User: I want to learn what makes a nanobody (VHH) better against the ribosome-associated translation inhibitor RaiA from Lentisphaerota. This is the target sequence, possibly one domain of the protein: MSVTISVKNGNISETLKEYAQNKAAKLIEDFPRITTVTIVLDMQKTRSKAEIIVRAKQTDIEADAETYDMYESVDTIIEKAYAQLKKQHDKITEHRKA
And this is the 126-residue starting nanobody: EVQLVESGGGLVQAGDSLRLSCTASGRILSSYPMAWFRQAPGKEREFVSVIYSKYGVTDYADSVRGRFSISADSAKNTVYLQMNSLKPEDTAVYYCAVTSPRVDISELRTENVLHWGQGTQVTVSS

The predicted pose of the binder on its target:
Amino acid sequence: MSVTISVKNGNISETLKEYAQNKAAKLIEDFPRITTVTIVLDMQKTRSKAEIIVRAKQTDIEADAETYDMYESVDTIIEKAYAQLKKQHDKITEHRKA
Amino acid sequence: EVQLVESGGGLVQAGDSLRLSCTASGRILSSYPMAWFRQAPGKEREFVSVIYSKYGVTDYADSVRGRFSISADSAKNTVYLQMNSLKPEDTAVYYCAVTSPRVDISELRTENVLHWGQGTQVTVSS
């Protein structure tokens, strides 16, 4: 399992990187089939873009967000990834009902 | 209207502790980063510490890291700065501030401040 925080543009503090790492770690804790999480942060003058790429055993998912607040953008991609991963988990559970 | 009310300043001796308080109006504490800046005589205001309660994040200037601790009580809309092991170099007017969420908290400067408090004097004698 690995988490990678990549910065495309701009200067990103260690505090923000730690925030993103901690959010990714909590996601992995809730979905143990995840193999890698990559978060790409891109800070422009007025917009803060975050992207998440999750590789899991049977699927990959992606999400992105662009807001005026990088903490908000990070929270949003984690929420989107969580929702997608949960949807896949619920499909597996539904197919195995017996 | 944004209102910031600071308190807790005073005259203390080196090595003493002091706790500053800043009560914010409305939902400011839950919505915006809040920071402490300080201004020593003849110098520009400098960043001291920031808390972004919405995301549970804090940071400090290197000169105070390990000695100062920032916290918040959301029920009271109040931010605190616990200042331990005070040095004469900490003598300054301390300002509470509401800052823009559009910049990374590690890059806070005076131009990122949306509203200043009135300031409270801290004097540390040797």
How does it sit on the target?

Advisor: Residues are numbered sequentially along each chain as shown. Two binder loops do the work in the modelled complex. In CDR2, Tyr52 hydrogen-bonds to target Asp69 and packs on target Asp69 and Tyr71; Tyr55 lies against target Tyr19, Tyr71, Glu72 and Asp75; Val57 packs on target Tyr19 and Tyr71; and Asp59 hydrogen-bonds to target Thr15. In CDR3, Arg102 packs on target Tyr68, while Asp104 packs on target Ser13 and hydrogen-bonds to both that residue and its backbone. The structures and the binding changes we discuss are all a computational model's predictions; none has been observed in an experiment. Each mutant is compared with the parent, meaning the best design so far.

User: Start with a double mutant. Is Tyr55Phe with Pro101Ser an upgrade over the parent for binding?

Advisor: In the parent, binder Tyr55 packs on target Tyr19, Tyr71, Glu72 and Asp75, and Pro101 makes only slight contact with target Tyr68 and Asp69. It's predicted to be a sideways move, so the parent stays. Phe55 keeps all four of Tyr55's neighbours, and Ser101 touches the same two residues as lightly as proline did. Probably the aromatic ring matters more at position 55 than the hydroxyl, which phenylalanine lacks.

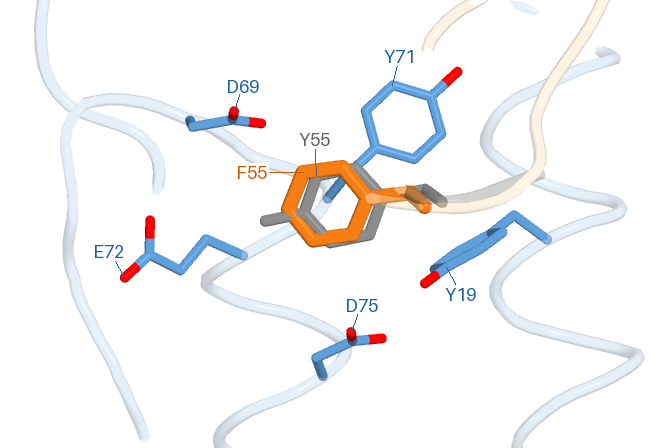
Close-up of Tyr55Phe, with the old side chain in gray, the new one in orange and target residues Tyr19, Asp69, Tyr71, Glu72 and Asp75 in blue. In every panel, a dashed line is a polar contact in that particular model; only those that persist from model to model count as bonds in the text.

User: Now a single substitution, Asp59Glu. Is binding to the target tightened or loosened?

Advisor: Asp59 of the parent hydrogen-bonds to target Thr15. Loosened, and by a large margin, according to the prediction; the parent is kept. The model gives no reliable placement for Glu59, so its contacts can't be read. Charge is unchanged and the side chain is one carbon longer, so the likely inference is that this spot is sensitive to length.

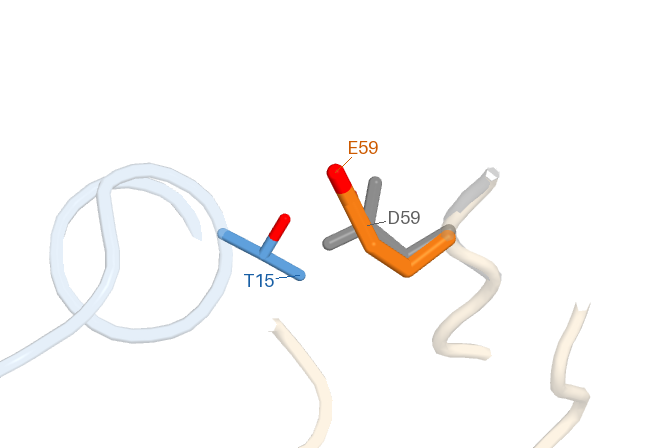
Close-up of Asp59Glu, laid onto the parent's pose, with target Thr15.

User: Next, a triple mutant: Tyr55Ala, Pro101Arg and Ile105Val. Can you tell me whether it improves or worsens binding?

Advisor: Tyr55 has the four-residue packing already described, Pro101 grazes target Tyr68 and Asp69, and Ile105 grazes target Tyr71. The model expects this mutant to worsen binding, severely, and the parent carries on. None of the three new side chains is placed with confidence. Alanine offers far less surface than tyrosine, which may be part of the trouble, but the three substitutions can't be separated here.

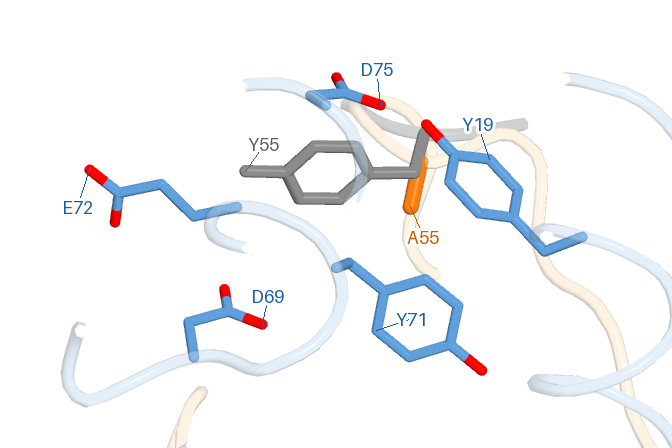
Close-up of Tyr55Ala, laid onto the parent's pose, with target Tyr19, Asp69, Tyr71, Glu72 and Asp75.

User: Staying in CDR3, does combining Arg102Leu, Ser106Tyr and Glu107Ile reduce the binder's affinity for the target?

Advisor: Arg102 packs on target Tyr68; Ser106 and Glu107 have only marginal contact, with target Ser13 and Asn11 respectively. Yes, the predicted affinity decreases, a plain loss though not a drastic one, and the parent remains. The new contacts are not resolved. Leucine removes arginine's charge, while Tyr106 and Ile107 bring bulk or greasiness to lightly touching positions; any of these might contribute.

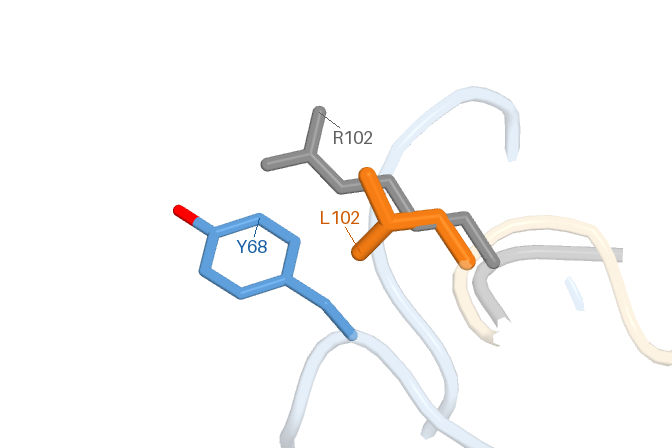
Close-up of Arg102Leu, with target Tyr68.

User: How does the mutant with Asp59Gly, Arg102Pro and Asp104Thr look for binding?

Advisor: This one alters three contact residues: Asp59, bonded to target Thr15; Arg102, packed on target Tyr68; and Asp104, which hydrogen-bonds to target Ser13 and its backbone. Poor: predicted binding deteriorates greatly, and the parent is retained. No dependable contacts emerge for the replacements. All three charged side chains are gone, and glycine has no side chain with which to replace Asp59's bond, so a loss is unsurprising, though its division among the three is unknown.

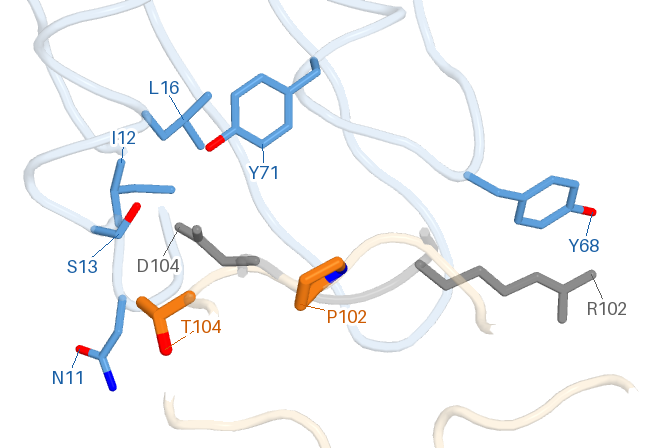
Close-up of Asp104Thr and Arg102Pro, with target Asn11, Ile12, Ser13, Leu16, Tyr68 and Tyr71.

User: Is the Tyr55Val plus Asp104Asn mutant predicted to bind the target more tightly or more loosely than the parent does?

Advisor: Tyr55 is the CDR2 aromatic against target Tyr19, Tyr71, Glu72 and Asp75; Asp104 is the CDR3 acid held at target Ser13. Much more loosely, the model predicts, so the parent stands. Neither new residue has a trustworthy position. Valine has no aromatic ring and asparagine has no negative charge, so either change could plausibly hurt, and this pair doesn't say which dominates.

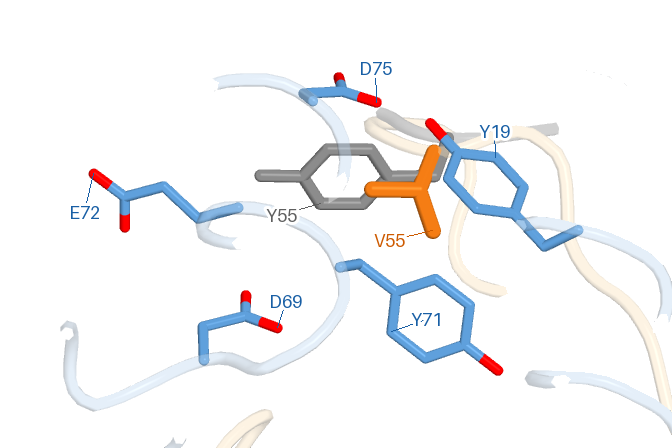
Close-up of Tyr55Val, laid onto the parent's pose, with target Tyr19, Asp69, Tyr71, Glu72 and Asp75.

User: Is the triple mutant Tyr52Leu, Pro101Leu and Asp104Tyr an upgrade over the parent?

Advisor: Tyr52 both packs on and hydrogen-bonds to target Asp69, and also packs on target Tyr71. Pro101 sits lightly by target Tyr68 and Asp69, and Asp104 holds target Ser13. No, it's a steep downgrade by prediction, and the parent goes forward. The model can't settle the new side chains. Leucine can't make a side-chain hydrogen bond as Tyr52 can, and Tyr104 swaps a small acid for a large neutral ring; both are reasonable suspects.

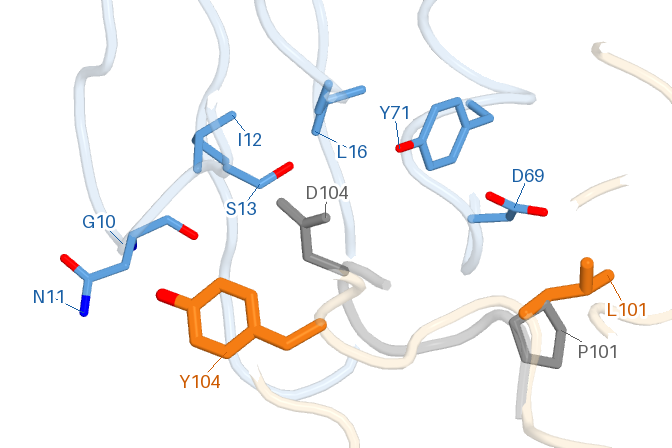
Close-up of Asp104Tyr and Pro101Leu, laid onto the parent's pose, with target Gly10, Asn11, Ile12, Ser13, Leu16, Asp69 and Tyr71.

User: With Tyr52Phe, Asp59Gly and Glu107Tyr together, is binding tightened or loosened?

Advisor: The parent's Tyr52 bonds to target Asp69, its Asp59 bonds to target Thr15, and its Glu107 brushes target Asn11. Loosened, and heavily, by the model's estimate; the parent is unchanged. The new contacts are too uncertain to describe. Phe52 keeps the ring but loses the hydroxyl, and Gly59 loses the acid, so two polar contacts are probably at stake at once. How much Tyr107 adds is unclear.

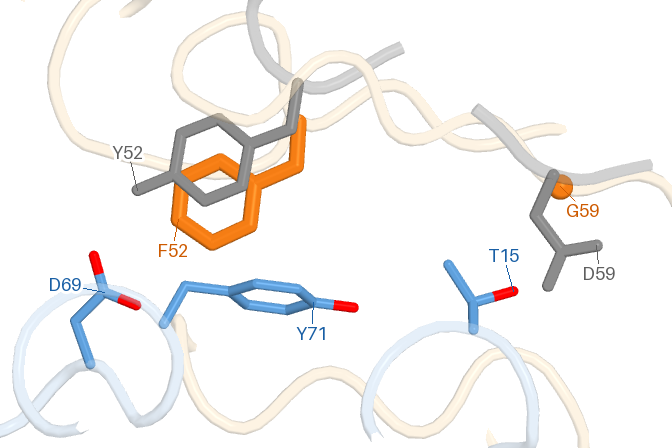
Close-up of Tyr52Phe and Asp59Gly, with target Thr15, Asp69 and Tyr71.

User: Can you tell me whether Tyr55His with Asp104Glu improves or worsens binding?

Advisor: These are again the tyrosine beside target Tyr19, Tyr71, Glu72 and Asp75, and the aspartate bonded to target Ser13. It worsens binding by a wide margin, the prediction says, and the parent is kept. Neither His55 nor Glu104 gets a confident placement. Histidine is aromatic but smaller and more polar than tyrosine, and glutamate is longer than aspartate. Either difference may matter; the pair leaves it open.

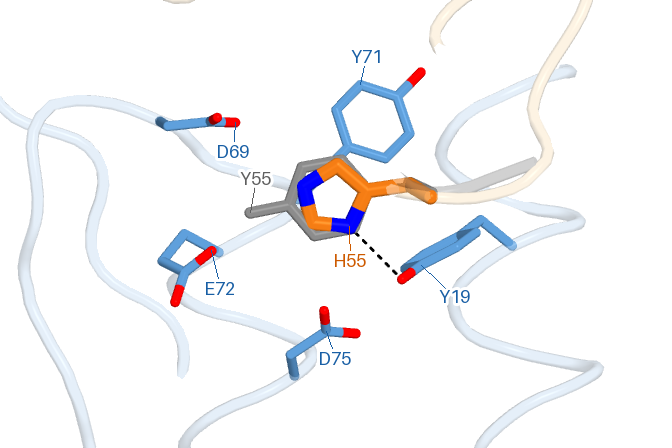
Close-up of Tyr55His, with target Tyr19, Asp69, Tyr71, Glu72 and Asp75.

User: Now Ser106Gly alone. Does it reduce the binder's affinity for the target?

Advisor: Ser106 makes only slight contact with target Ser13. No, the predicted affinity increases, a clear gain, and this mutant becomes the new parent. Gly106 still only skims Ser13, but the neighbouring binder residue Ile105 now packs on target Tyr71. Glycine is smaller and more flexible, which perhaps lets the loop settle better. As the only substitution, it earns the credit.

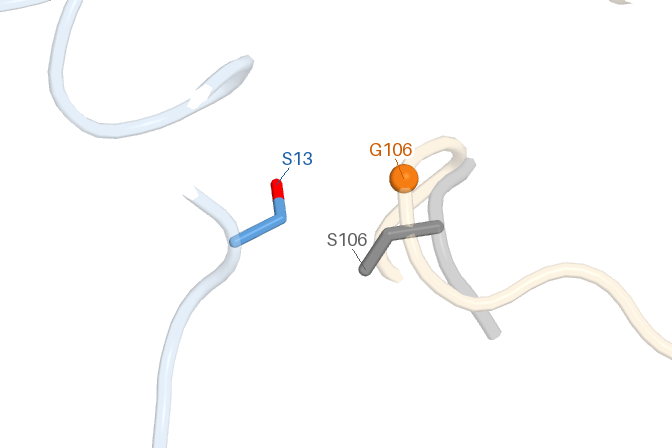
Close-up of Ser106Gly, with target Ser13.

User: On that Gly106 parent, how does Tyr55Ser with Glu107Asp look for binding?

Advisor: Tyr55 keeps its broad packing on target Tyr19, Tyr71, Glu72 and Asp75, while Glu107 now lightly meets target Ser13. Poor: a large drop in binding is predicted, and the Gly106 parent stays. The replacements' contacts can't be assigned. Serine is small, polar and ringless, so it probably can't fill tyrosine's place, although the shorter acid at 107 changes at the same time.

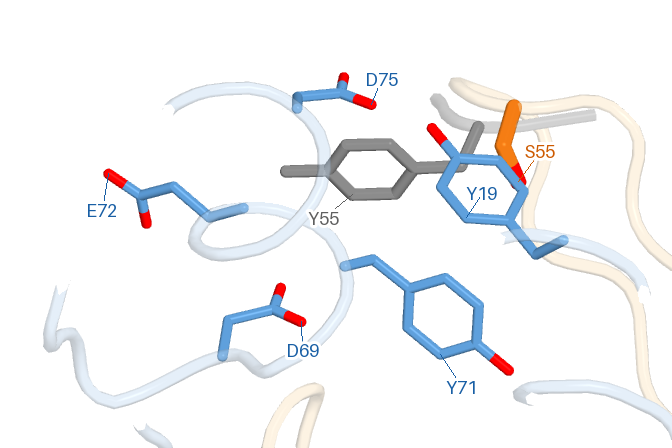
Close-up of Tyr55Ser, laid onto the parent's pose, with target Tyr19, Asp69, Tyr71, Glu72 and Asp75.

User: Is the mutant with Pro101Asp, Arg102Glu and Asp104Trp predicted to bind more tightly or more loosely than the parent?

Advisor: Pro101 lies near target Tyr68 and Asp69, Arg102 packs on target Tyr68, and Asp104 bonds to target Ser13 while also packing on target Leu16. Far more loosely, on the model's reckoning, so the parent holds. No new contact is defined with confidence. Asp101 would bring negative charge towards the target's own Asp69, a likely source of repulsion, but the other two substitutions are drastic as well.

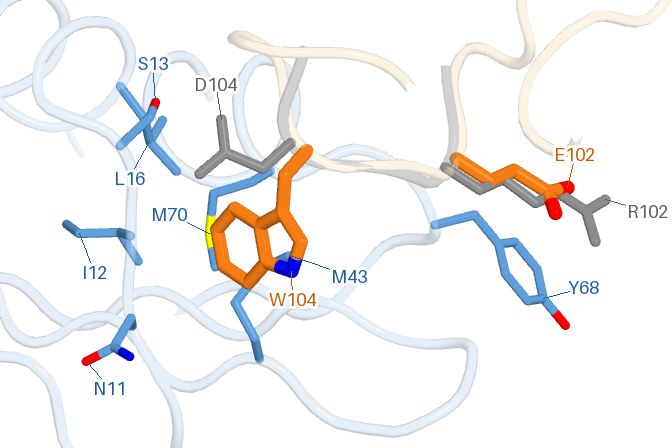
Close-up of Asp104Trp and Arg102Glu, laid onto the parent's pose, with target Asn11, Ile12, Ser13, Leu16, Met43, Tyr68 and Met70.

User: Is Asp104Asn with Gly106Met and Glu107Asp an upgrade over the parent?

Advisor: Asp104 anchors to target Ser13 and packs on target Leu16, while Gly106 and Glu107 both touch Ser13 faintly. No, it's predicted to be a major downgrade, and the parent continues. The model offers no firm contacts for the new residues. Asn104 loses the negative charge and Met106 puts bulk where glycine was, so both are plausible causes that this mutant can't tell apart.

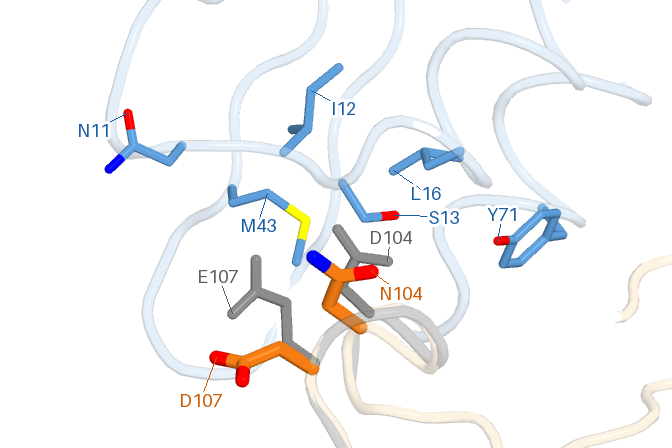
Close-up of Asp104Asn and Glu107Asp, laid onto the parent's pose, with target Asn11, Ile12, Ser13, Leu16, Met43 and Tyr71.

User: With Pro101Lys and Glu107Asn, is binding tightened or loosened?

Advisor: In the parent, Pro101 slightly contacts target Tyr68 and Asp69, and Glu107 does the same with target Ser13. Tightened, by a clear step in the prediction, and this double mutant becomes the parent. Lys101 now packs on target Asp69, where opposite charges probably help, and Asn107 hydrogen-bonds to the backbone of target Asn11. The two arrive together, so the gain can't be assigned to either alone.

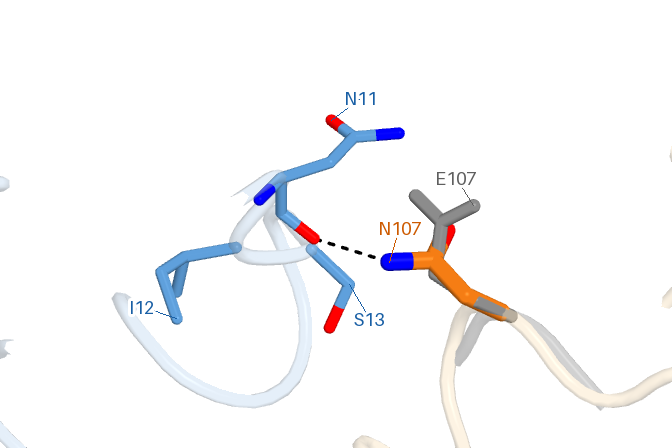
Close-up of Glu107Asn, with target Asn11, Ile12 and Ser13.

User: Can you tell me whether Val57Thr plus Gly106Leu improves or worsens binding?

Advisor: Val57 packs on target Tyr19 and Tyr71; Gly106 is the small residue by target Ser13. The forecast is that it worsens binding, badly, and the Lys101/Asn107 parent remains. Neither new side chain is reliably positioned. Threonine is about valine's size but more polar, which may suit the two tyrosines less, and leucine restores bulk at 106. The blame can't be divided.

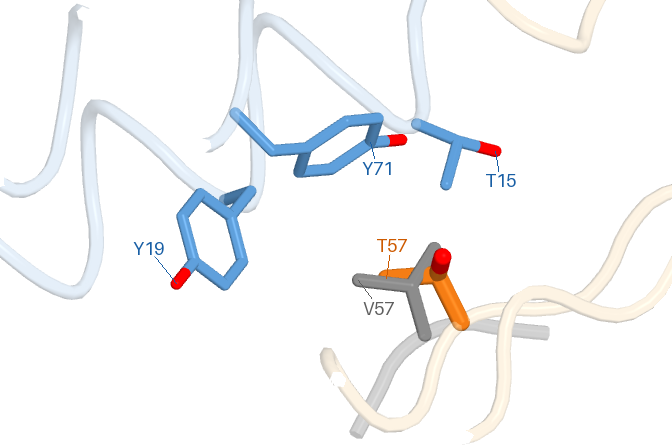
Close-up of Val57Thr, with target Thr15, Tyr19 and Tyr71.

User: Does Ile105Val, by itself, reduce the binder's affinity for the target?

Advisor: Ile105 packs on target Tyr71 in this parent. No, predicted affinity holds steady, and the parent is not replaced. Val105 also packs on Tyr71, though binder Lys101 no longer packs on target Asp69. Valine is slightly smaller but just as greasy, which probably explains why the exchange is tolerated.

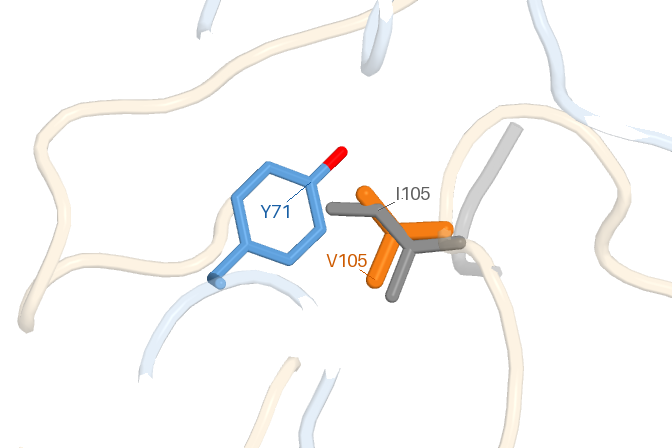
Close-up of Ile105Val, with target Tyr71.

User: How does Ile105Val look when joined by Ser53Ala and Val103Ala?

Advisor: Ile105 packs on target Tyr71, Val103 just reaches target Met43, and Ser53 has no steady target contact. Promising: binding is predicted to improve clearly, and this triple mutant becomes the parent. Yet the contacts of all three positions read as before, so they don't explain the gain. Since Ile105Val alone was neutral on the same parent, the benefit seems to need Ser53Ala, Val103Ala or the combination.

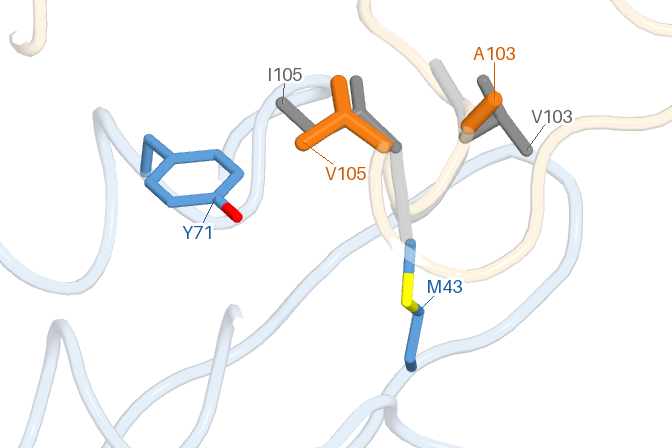
Close-up of Ile105Val and Val103Ala, with target Met43 and Tyr71.

User: Is Tyr55Ile with Arg102Gln predicted to bind more tightly or more loosely than this parent?

Advisor: Here Tyr55 packs on target Tyr19, Tyr71 and Asp75, and Arg102 on target Tyr68. Much more loosely, by prediction, so the parent is kept. Ile55 retains only Tyr71, and Gln102 has just faint contact with target Met43, Lys45, Thr46 and Tyr68. Elsewhere, binder Tyr52 stops packing on Tyr71, Lys101 on Asp69 and Asp104 on Met43, though Asp104 gains a hydrogen bond to Tyr71. Losing the aromatic ring probably contributes, but Arg102 changed too.

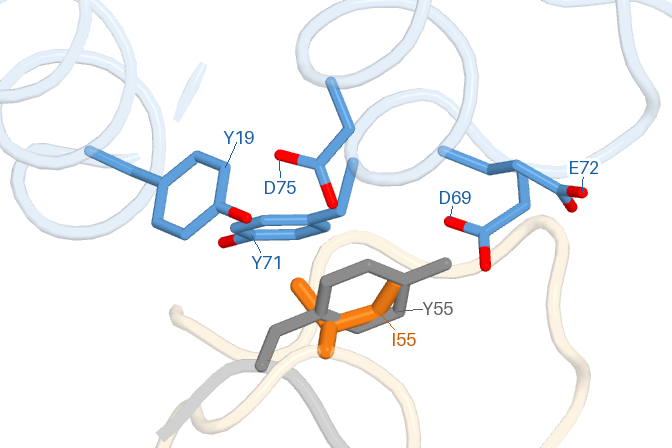
Close-up of Tyr55Ile, with target Tyr19, Asp69, Tyr71, Glu72 and Asp75.

User: So which design is best overall, and what does this target want from a binder?

Advisor: The best is the last parent, carrying Ser53Ala, Pro101Lys, Val103Ala, Ile105Val, Ser106Gly and Glu107Asn. It is predicted to bind far better than the starting design, and its modelled interface is confident. Its sequence is: EVQLVESGGGLVQAGDSLRLSCTASGRILSSYPMAWFRQAPGKEREFVSVIYAKYGVTDYADSVRGRFSISADSAKNTVYLQMNSLKPEDTAVYYCAVTSKRADVGNLRTENVLHWGQGTQVTVSS

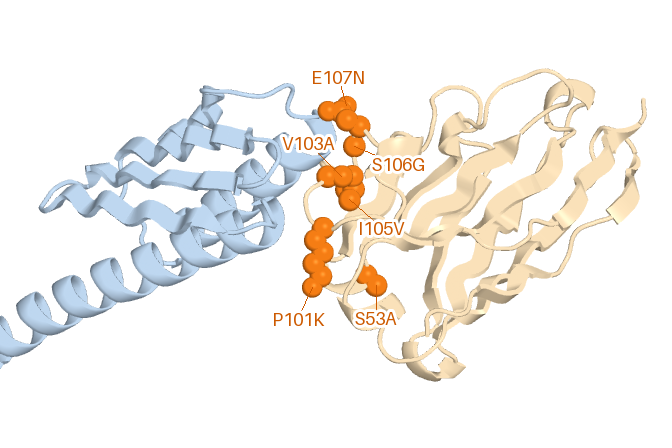
The whole final complex, with the target in pale blue, the binder in pale orange and the side chains that differ from the start as orange spheres.

User: And the general lessons?

Advisor: The predictions favor keeping the CDR2 anchors. Position 55 wants a large aromatic: phenylalanine matches tyrosine, while every mutant with alanine, valine, serine, isoleucine or histidine there falls far behind, always alongside other substitutions. Position 59 wants aspartate specifically, since glutamate alone is very costly. Tyr52, bonded to target Asp69, and greasy Val57, against target Tyr19 and Tyr71, also look worth keeping, though they were changed only in combinations.

In CDR3, Asp104 at target Ser13 looks like a key acid: every mutant replacing it loses heavily, but never as a lone change. Arg102 on target Tyr68 is likewise best left alone, with the same doubt. Position 105 accepts isoleucine or valine against target Tyr71. Position 106 favors glycine over serine, and mutants with bulky residues there do poorly. Lysine at 101, near target Asp69, and asparagine at 107, bonded to the backbone of target Asn11, are favored as a pair. What to avoid, then, is losing the ring at 55, altering the acids at 59 and 104, adding bulk at 106, or placing negative charge near target Asp69, the last being an inference from a single mixed mutant.